# Antibody mutations at the surface of an aldehyde dehydrogenase family protein

The target, an aldehyde dehydrogenase family protein from Petrotogaceae or possibly one domain of it: MKSFMKYYNEIKSLYQNQLDLTKKLGEIPNVFSRNVSKLLEMIYGEDKIDSKVISGYIEFVPDQEPYFRLKQQLIDFLGEDWENSDLSSIIGKMAKTAYNRYKRIMDDHDRTETFRLS

The starting antibody Fv, with VH and VL each numbered sequentially: VH: EVQLQQSGPGLVKPSQTLSLTCAISGDSVNSDNSVWNWIRQSPSRGLEWLGRTIVPSEVSNDYAVSVKSRITINPDTSKNQFSLQLNSVTPEDTAVYYCARASILSINSLIPKKLDVWGQGTMVTVSS VL: QAVVTQPASVSGSPGQSITISCTGTSSDIGKRRSVSWYQQHPGKAPKLIIYEVSKRPSGISYRFSGSKSGNTASLTISGLQAEDEANYYCSSYAKGLSFGGGTKVTVL

A model of the two together, with the target as the first chain:
Amino acid sequence: MKSFMKYYNEIKSLYQNQLDLTKKLGEIPNVFSRNVSKLLEMIYGEDKIDSKVISGYIEFVPDQEPYFRLKQQLIDFLGEDWENSDLSSIIGKMAKTAYNRYKRIMDDHDRTETFRLS
Amino acid sequence: EVQLQQSGPGLVKPSQTLSLTCAISGDSVNSDNSVWNWIRQSPSRGLEWLGRTIVPSEVSNDYAVSVKSRITINPDTSKNQFSLQLNSVTPEDTAVYYCARASILSINSLIPKKLDVWGQGTMVTVSS
Amino acid sequence: QAVVTQPASVSGSPGQSITISCTGTSSDIGKRRSVSWYQQHPGKAPKLIIYEVSKRPSGISYRFSGSKSGNTASLTISGLQAEDEANYYCSSYAKGLSFGGGTKVTVL
């Protein structure tokens, strides 16, 4: 079984840091799609992946596990690597990390300050 | 069969805005498999890529550095077309303008690098 | 940005093979798989004949072939015919699409 974990290990700290800097729910899908696009560019090379194009094929889906969806064009390009590697698990980990930040911002927005002034 | 039909004025005065439209048949301007480009051709500069849309994200449009400050490319899904606007034109913008589709249907590459369908061309002269 | 260089003209007799070169740097050509070739007859739009260095779109004659060695991509037209008389442009994609200056092919 082919492993791409070394590529994820190179970007995971930067990815977490970018997520930690988000302050609004709307920022998270772009941080997720850009970093998955960067991961795939590192794996396959900039001569096969146009990161601006493929970021549009990567969707953050906070409503349901595994919290992401890829368009069929990207799945077709990945081919056997999608089925016979840890790539889907790696992207799933990235999606879960994004979801955890999403939930934290949502929970902070839902908190109500008690009326303790006055 | 995919076809591109260009329209727009062939004469534009200096300092005005050049505006061209490319109508698409046989494909959709918002197709996930296609990226829509404008190219121009002049004797002095040859073929020159001007820019492209990147659907589904209009915010990520790519423009050539030489025209980036003056160019806008917009898709119009309701009319299935895309447009070129080039502001503040000079006689150096005189050229034949082409729209073109770049296909992404390669199983081995997700780079929209093959311009497989071209419009007929529009000669645009910038002159007083 | 990317600068790719082609000869201004190439000529050949009917039935012969000719080759057109497209030379750039390592970053423009040598490391790129995204080299394409276009044919343009007078008054017509360019037509894609080779993409990804050596692939032919459907409907393009196998008389057209492409290759790359080092920093030079090459288009070869075998069995030269009168209708091959046209301008030929290479292109490379790096940070945008770049075209060579074009090569006029003359059939003698």
């Amino acid at each position: 079984m082919k492993s791409f974990m070394k590529y994820y290990n190179e970007i995971k700290s930067l990815y977490q840091n970018q997520l930690d800097l988000t302050k609004k729910l709307g920022e998270i899908p772009n941080v997720f799609s850009r970093n998955v696009s960067k991961l795939l560019e590192m794996i396959y090379g900039e001569d096969k992946i146009d990161s601006k194009v493929i970021s549009g094929y990567i969707e953050f889906v906070p409503d349901q596990e595994p919290y992401f969806r890829l368009k069929q064009q990207l799945i077709d390009f990945l081919g056997e690597d999608w089925e016979n590697s840890d790539l889907s698990s790696i992207i799933g980990k990235m999606a879960k990390t994004a979801y955890n930040r999403y939930k934290r911002i949502m929970d902070d927005h839902d908190r109500t300050e008690t009326f303790r002034l006055s | 069969e995919v076809q591109l039909q260009q329209s727009g004025p062939g004469l534009v005065k200096p300092s005005q805005t050049l505006s061209l439209t490319c109508a698409i048949s046989g494909d959709s301007v918002n197709s996930d498999n296609s990226v829509w480009n404008w190219i121009r051709q002049s004797p002095s500069r040859g073929l020159e890529w001007l820019g492209r849309t990147i659907v589904p994200s209009e915010v990520s449009n790519d423009y050539a550095v030489s025209v980036k400050s003056r160019i806008t490319i917009n898709p119009d899904t309701s009319k299935n077309q895309f447009s070129l606007q080039l502001n503040s034109v000079t006689p150096e913008d005189t050229a034949v303008y082409y729209c073109a589709r770049a296909s992404i249907l390669s199983i081995n590459s997700l780079i929209p690098k093959k311009l497989d369908v071209w419009g007929q061309g529009t000669m645009v002269t910038v002159s007083s | 940005q990317a600068v790719v260089t082609q000869p201004a003209s190439v000529s050949g007799s009917p039935g012969q093979s000719i080759t057109i070169s497209c030379t750039g740097t390592s970053s423009d050509i040598g490391k790129r798989r995204s080299v394409s070739w276009y044919q343009q007859h007078p008054g017509k739009a360019p037509k894609l004949i080779i993409y990804e260095v050596s692939k032919r779109p459907s409907g393009i004659s196998y008389r057209f072939s492409g290759s790359k060695s080092g920093n030079t991509a090459s288009l070869t037209i075998s069995g030269l015919q009168a209708e091959d008389e046209a301008n030929y442009y290479c292109s490379s994609y790096a940070k945008g699409l770049s075209f060579g200056g074009g090569t006029k092919v003359t059939v003698l």

All structures here, and all verdicts on how a mutation affects binding, come from computation rather than measurement.

## 1. VH I104L

VH I104L is predicted to impair binding. The original isoleucine, in CDR-H3, only grazes target V53 and Y57, and with leucine the complex cannot be modelled reliably. Isoleucine's branching near the backbone may help shape the loop, but such faint contacts do not settle the cause.

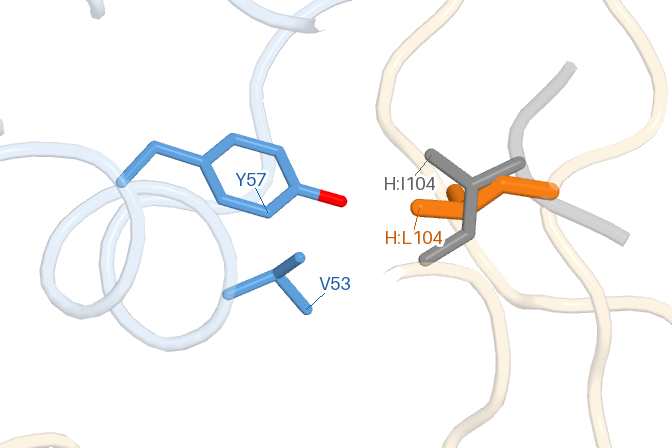
VH I104L near target V53 and Y57, with the old side chain gray, the new one orange and target residues blue. These views use one predicted model apiece and draw its polar contacts as dashes; the description keeps to bonds found in a majority of the models.

## 2. VL K31S

With VL K31S, the design ranks higher. The CDR-L1 lysine only brushes target D47, and serine has no lasting contact. Its neighbors, however, gain salt bridges: VL R32 with target D47, and VL R33 with target E46. Removing the lysine may let these arginines settle against the acidic target loop. This variant becomes the parent sequence.

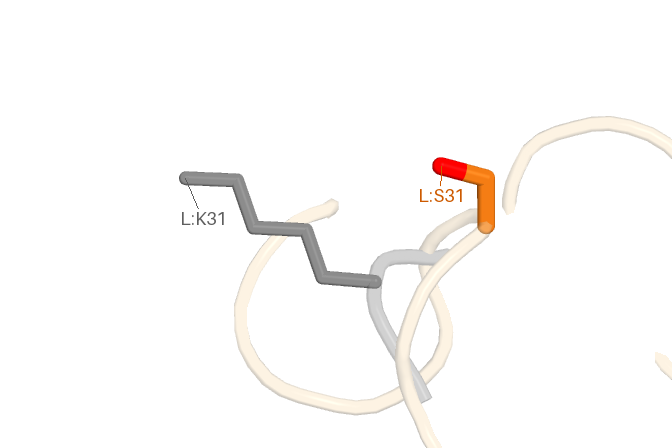
VL K31S, with no target residue near enough to be drawn.

## 3. VH N33Y

VH N33Y is expected to hurt binding. Asparagine in CDR-H1 hydrogen-bonds to target Q73, whereas the tyrosine variant yields no dependable model of the complex. A bulky ring may not fit where the small amide does, so asparagine stays.

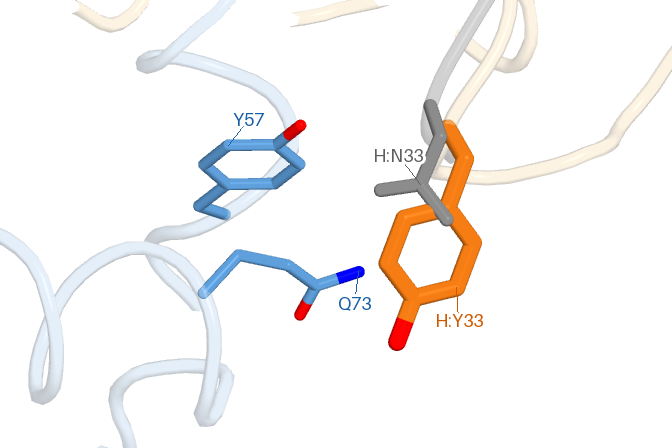
VH N33Y beside target Y57 and Q73.

## 4. VH V35Y

The VH V35Y variant is inferior by the score. In CDR-H1, valine scarcely reaches target V53, while tyrosine rests against it and hydrogen-bonds to target Y57. Yet VH I104 loses its packing against target V53, and VH P112 against target D50. The ring seems to make its own contacts at the expense of CDR-H3, and it is not kept.

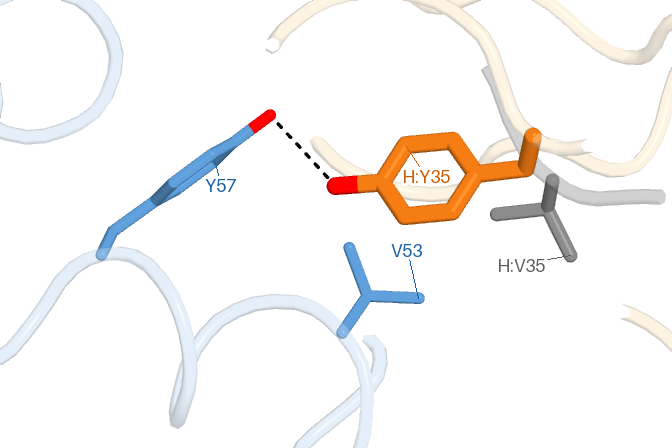
VH V35Y with target V53 and Y57.

## 5. VH I111V

VH I111V is predicted to boost binding. Both side chains lie along the target loop at D47, K48, I49 and D50, so the contacts do not explain the gain. Valine, one carbon smaller, may sit more comfortably on this largely charged stretch. It joins VL K31S in the parent sequence.

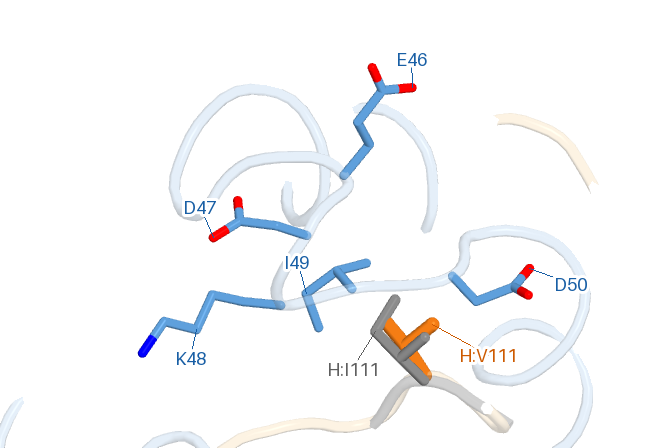
VH I111V along target E46 through D50.

## 6. VH S60G

Predicted binding holds about steady with VH S60G. Serine and glycine at this CDR-H2 position both just skim target K52. VH N61 gains a backbone hydrogen bond to that lysine, while VL R32 loses its packing against target D47. These shifts may offset each other, and the parent sequence stands.

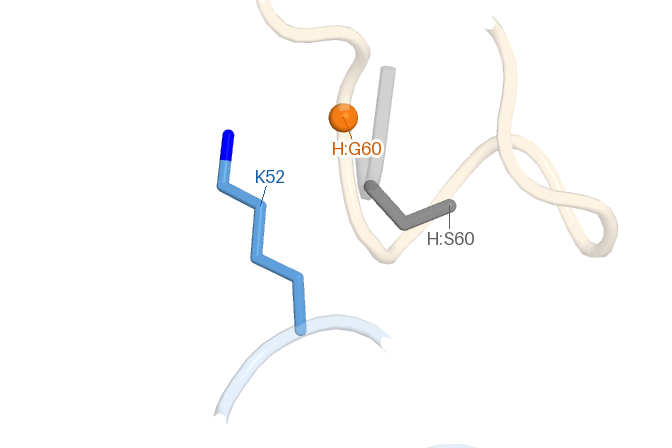
VH S60G near target K52.

## 7. VH E58F

VH E58F ranks about level with the parent sequence. The CDR-H2 glutamate has no persistent partner, whereas phenylalanine leans on target N30 and S55. Nearby, VH P56 packs against target G56, VH V59 meets target K52, and the VH S60 backbone hydrogen-bonds to that lysine. The added contacts bring no clear advantage, and the mutation is left out.

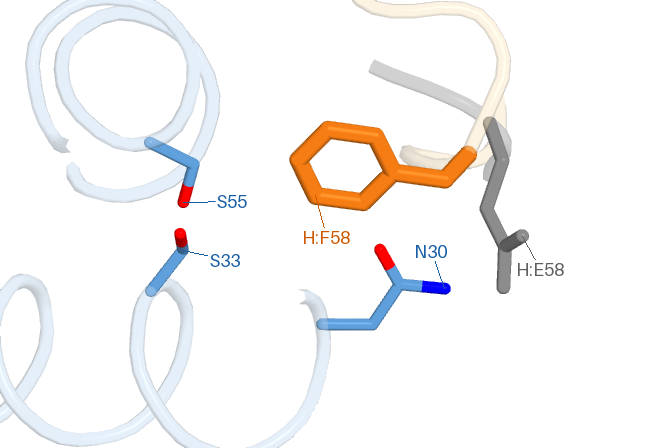
VH E58F among target N30, S33 and S55.

## 8. VH N108Q

Lengthening a CDR-H3 amide through VH N108Q is expected to make little difference. Both residues have only glancing contact with target K48 and F77, which suggests a peripheral position. Asparagine is retained.

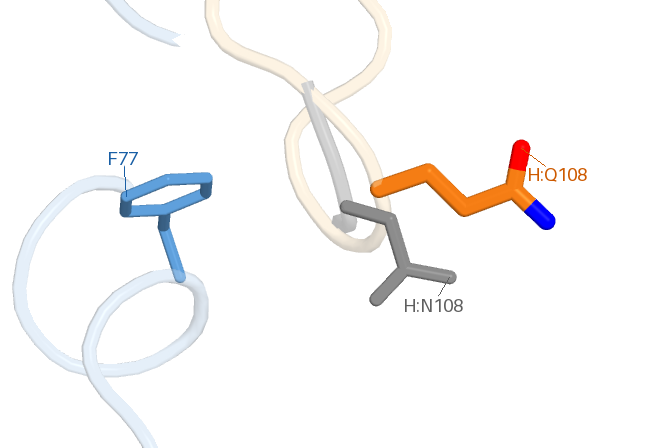
VH N108Q next to target F77.

## 9. VH I107R

By the score, VH I107R is comparable to the parent sequence. Isoleucine in CDR-H3 sits against target D76. Arginine could in principle pair with that acid, but it forms no salt bridge and merely brushes target F77. The isoleucine's packing appears dispensable, though there is no gain from replacing it, and it stays.

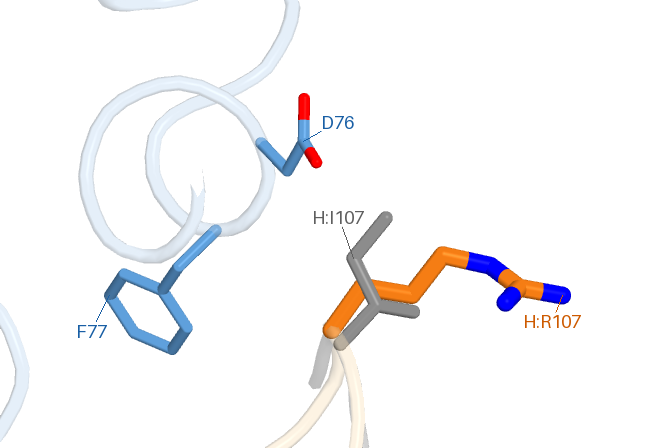
VH I107R near target D76 and F77.

## 10. VH D32E

VH D32E is predicted to diminish binding. The CDR-H1 aspartate makes a backbone hydrogen bond to target Y57 and a salt bridge with target K71, and nestles against both residues. Glutamate keeps these bonds and adds a hydrogen bond to target Q73, but loses the close packing. Side-chain length evidently matters even when charge is preserved, and aspartate remains.

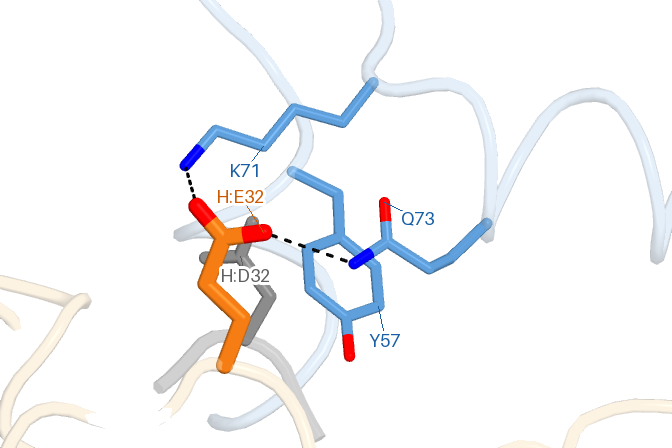
VH D32E with target Y57, K71 and Q73.

## 11. VH R52Q

The design ranks lower with VH R52Q. Arginine in CDR-H2 forms a salt bridge with target D50, which neutral glutamine hardly reaches. VH V59 gains packing against target K52, but VH D62 now lies close to target D50, acid beside acid. The arginine, which is kept, probably both anchors the target aspartate and buffers this repulsion.

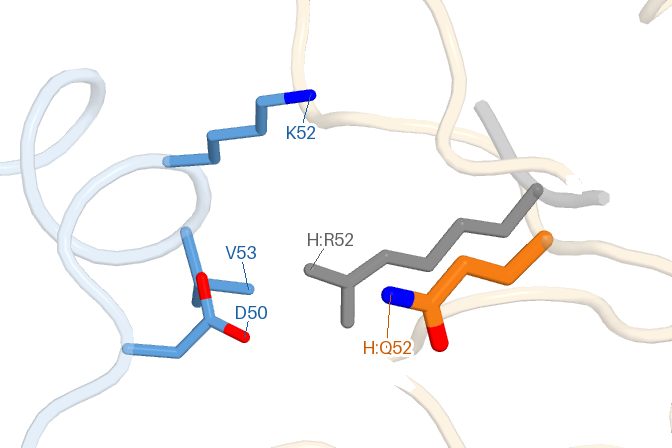
VH R52Q facing target D50, K52 and V53.

## 12. VH L110F

VH L110F is predicted to impair binding severely. This CDR-H3 leucine fills a hydrophobic pocket of target I49, I54, Y57, L74 and F77, while its backbone hydrogen-bonds to the backbone of target K48 and D50. Phenylalanine preserves the bonds and most of the packing, but trades target I49 for Q73. The flat, larger ring probably fits the pocket poorly, and it is not adopted.

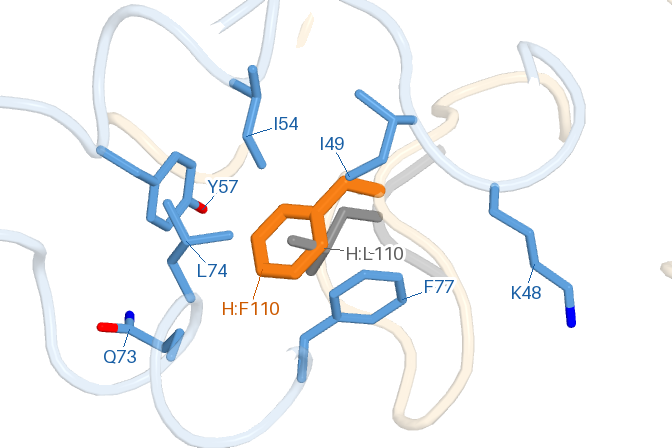
VH L110F amid target K48, I49, I54, Y57, Q73, L74 and F77.

## 13. VH L110I

The isomeric mutation VH L110I is far inferior by the score. Isoleucine holds the same backbone bonds and still meets target I54, Y57, L74 and F77, but like phenylalanine it misses target I49. Because size and hydrophobicity hardly change, the pocket appears to select for leucine's shape. The parent sequence is unchanged.

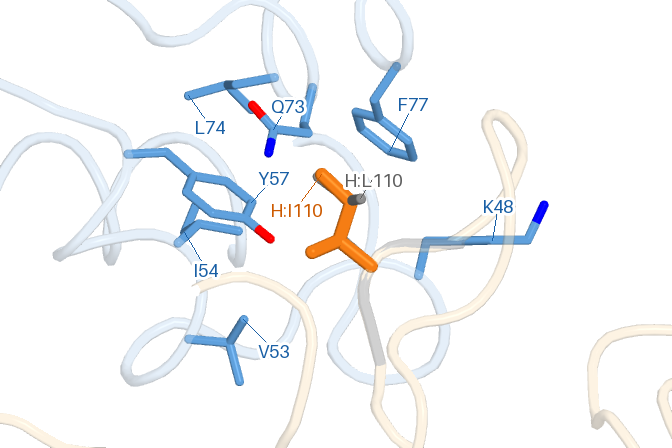
VH L110I amid target K48, V53, I54, Y57, Q73, L74 and F77.

## 14. VH L110D

VH L110D is expected to hurt binding greatly. No trustworthy bound arrangement emerges, so its contacts are unknown. Aspartate branches as leucine does, but would bury a charge among nonpolar side chains, which is usually costly. Leucine stays.

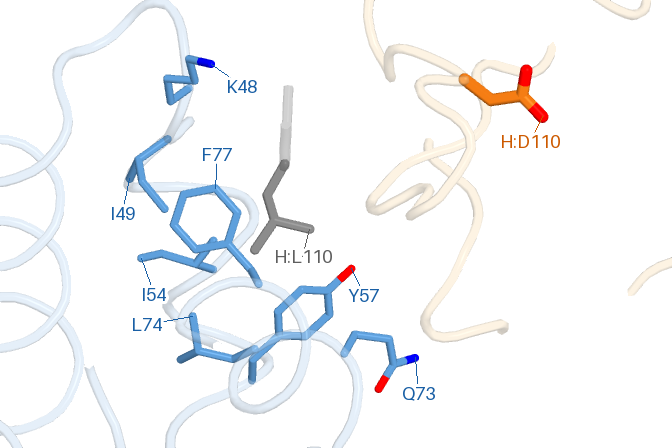
VH L110D, laid onto the earlier design's pose, amid target K48, I49, I54, Y57, Q73, L74 and F77.

## 15. VH E58R

Reversing a CDR-H2 charge with VH E58R leaves the ranking essentially unchanged. Glutamate has no stable contact in the parent sequence, and arginine only grazes target N30. Acidic, aromatic and basic residues all fare similarly here, suggesting a tolerant position. Glutamate is kept.

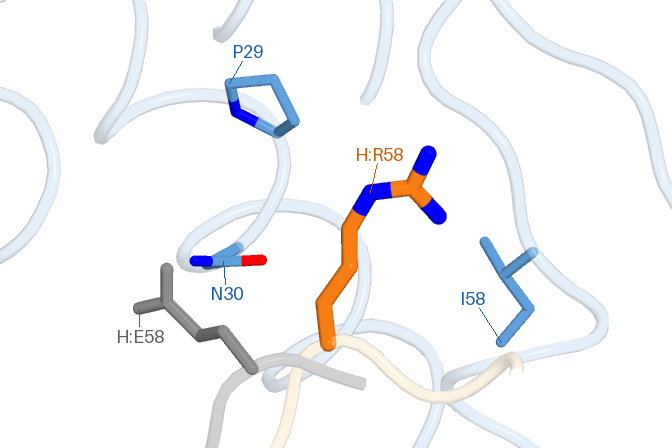
VH E58R near target P29, N30 and I58.

## 16. VH P56F

VH P56F is predicted to improve binding. The CDR-H2 proline makes only slight contact with target G56, while phenylalanine spreads across target V53, G56 and Y57. Glycine has no side chain, so it plausibly leaves a flat patch of helix for the ring to cover. VH S57 also gains a hydrogen bond to the backbone of target K52, and VH D32 gains one to target Q73 while giving up its packing against target K71. The mutation enters the parent sequence.

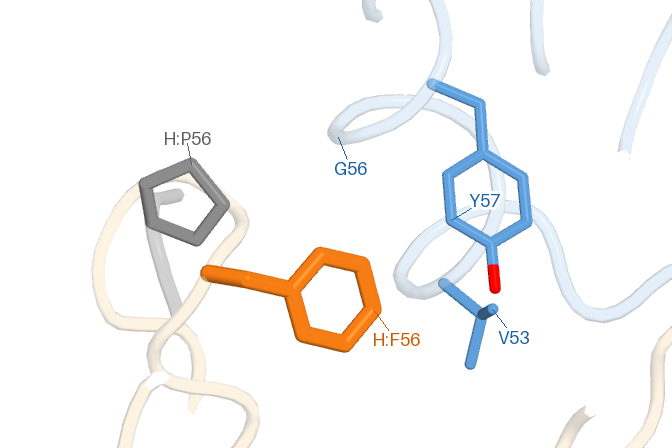
VH P56F over target V53, G56 and Y57.

## What the predictions favor

The best design combines VL K31S, VH I111V and VH P56F. It ranks far higher than the starting antibody, and its interface is modelled with confidence.

Its sequence: VH: EVQLQQSGPGLVKPSQTLSLTCAISGDSVNSDNSVWNWIRQSPSRGLEWLGRTIVFSEVSNDYAVSVKSRITINPDTSKNQFSLQLNSVTPEDTAVYYCARASILSINSLVPKKLDVWGQGTMVTVSS VL: QAVVTQPASVSGSPGQSITISCTGTSSDIGSRRSVSWYQQHPGKAPKLIIYEVSKRPSGISYRFSGSKSGNTASLTISGLQAEDEANYYCSSYAKGLSFGGGTKVTVL

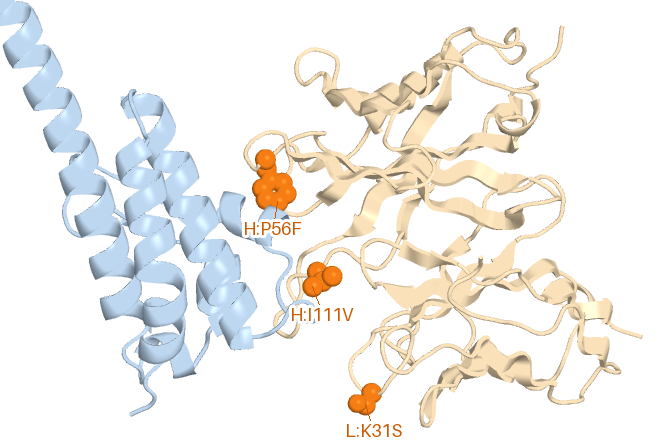
The whole final complex, with the target pale blue, the binder pale orange and side chains that differ from the start as orange spheres.

Above all, the predictions favor leucine at VH 110, with its side chain in the pocket of target I49, I54, Y57, L74 and F77 and its backbone bonded to the adjoining loop. Beside it, valine is preferred to isoleucine at VH 111. On the helix bearing target V53, G56 and Y57, they favor an aromatic ring at VH 56, with VH I54, I104 and P112 also resting against target V53.

Around this core, the models favor complementary polar groups. VH R52 and VL Y93 engage target D50, VH D32 pairs with target K71, VH D62 with target K52, and VH N33 with target Q73. VL R32 and R33 meet target D47 and E46, helped by serine in place of lysine at VL 31. VH 58, 60, 107 and 108 tolerate the mutations tried, although VH E58 does form a salt bridge with target R34 in the final model.

The predictions argue against changing the shape or charge of VH L110, neutralizing VH R52, lengthening VH D32, swapping VH I104 for leucine, or placing tyrosine at VH 33 or 35. Added bulk is favored where it appears to cover open target surface without disturbing the CDR-H3 contacts.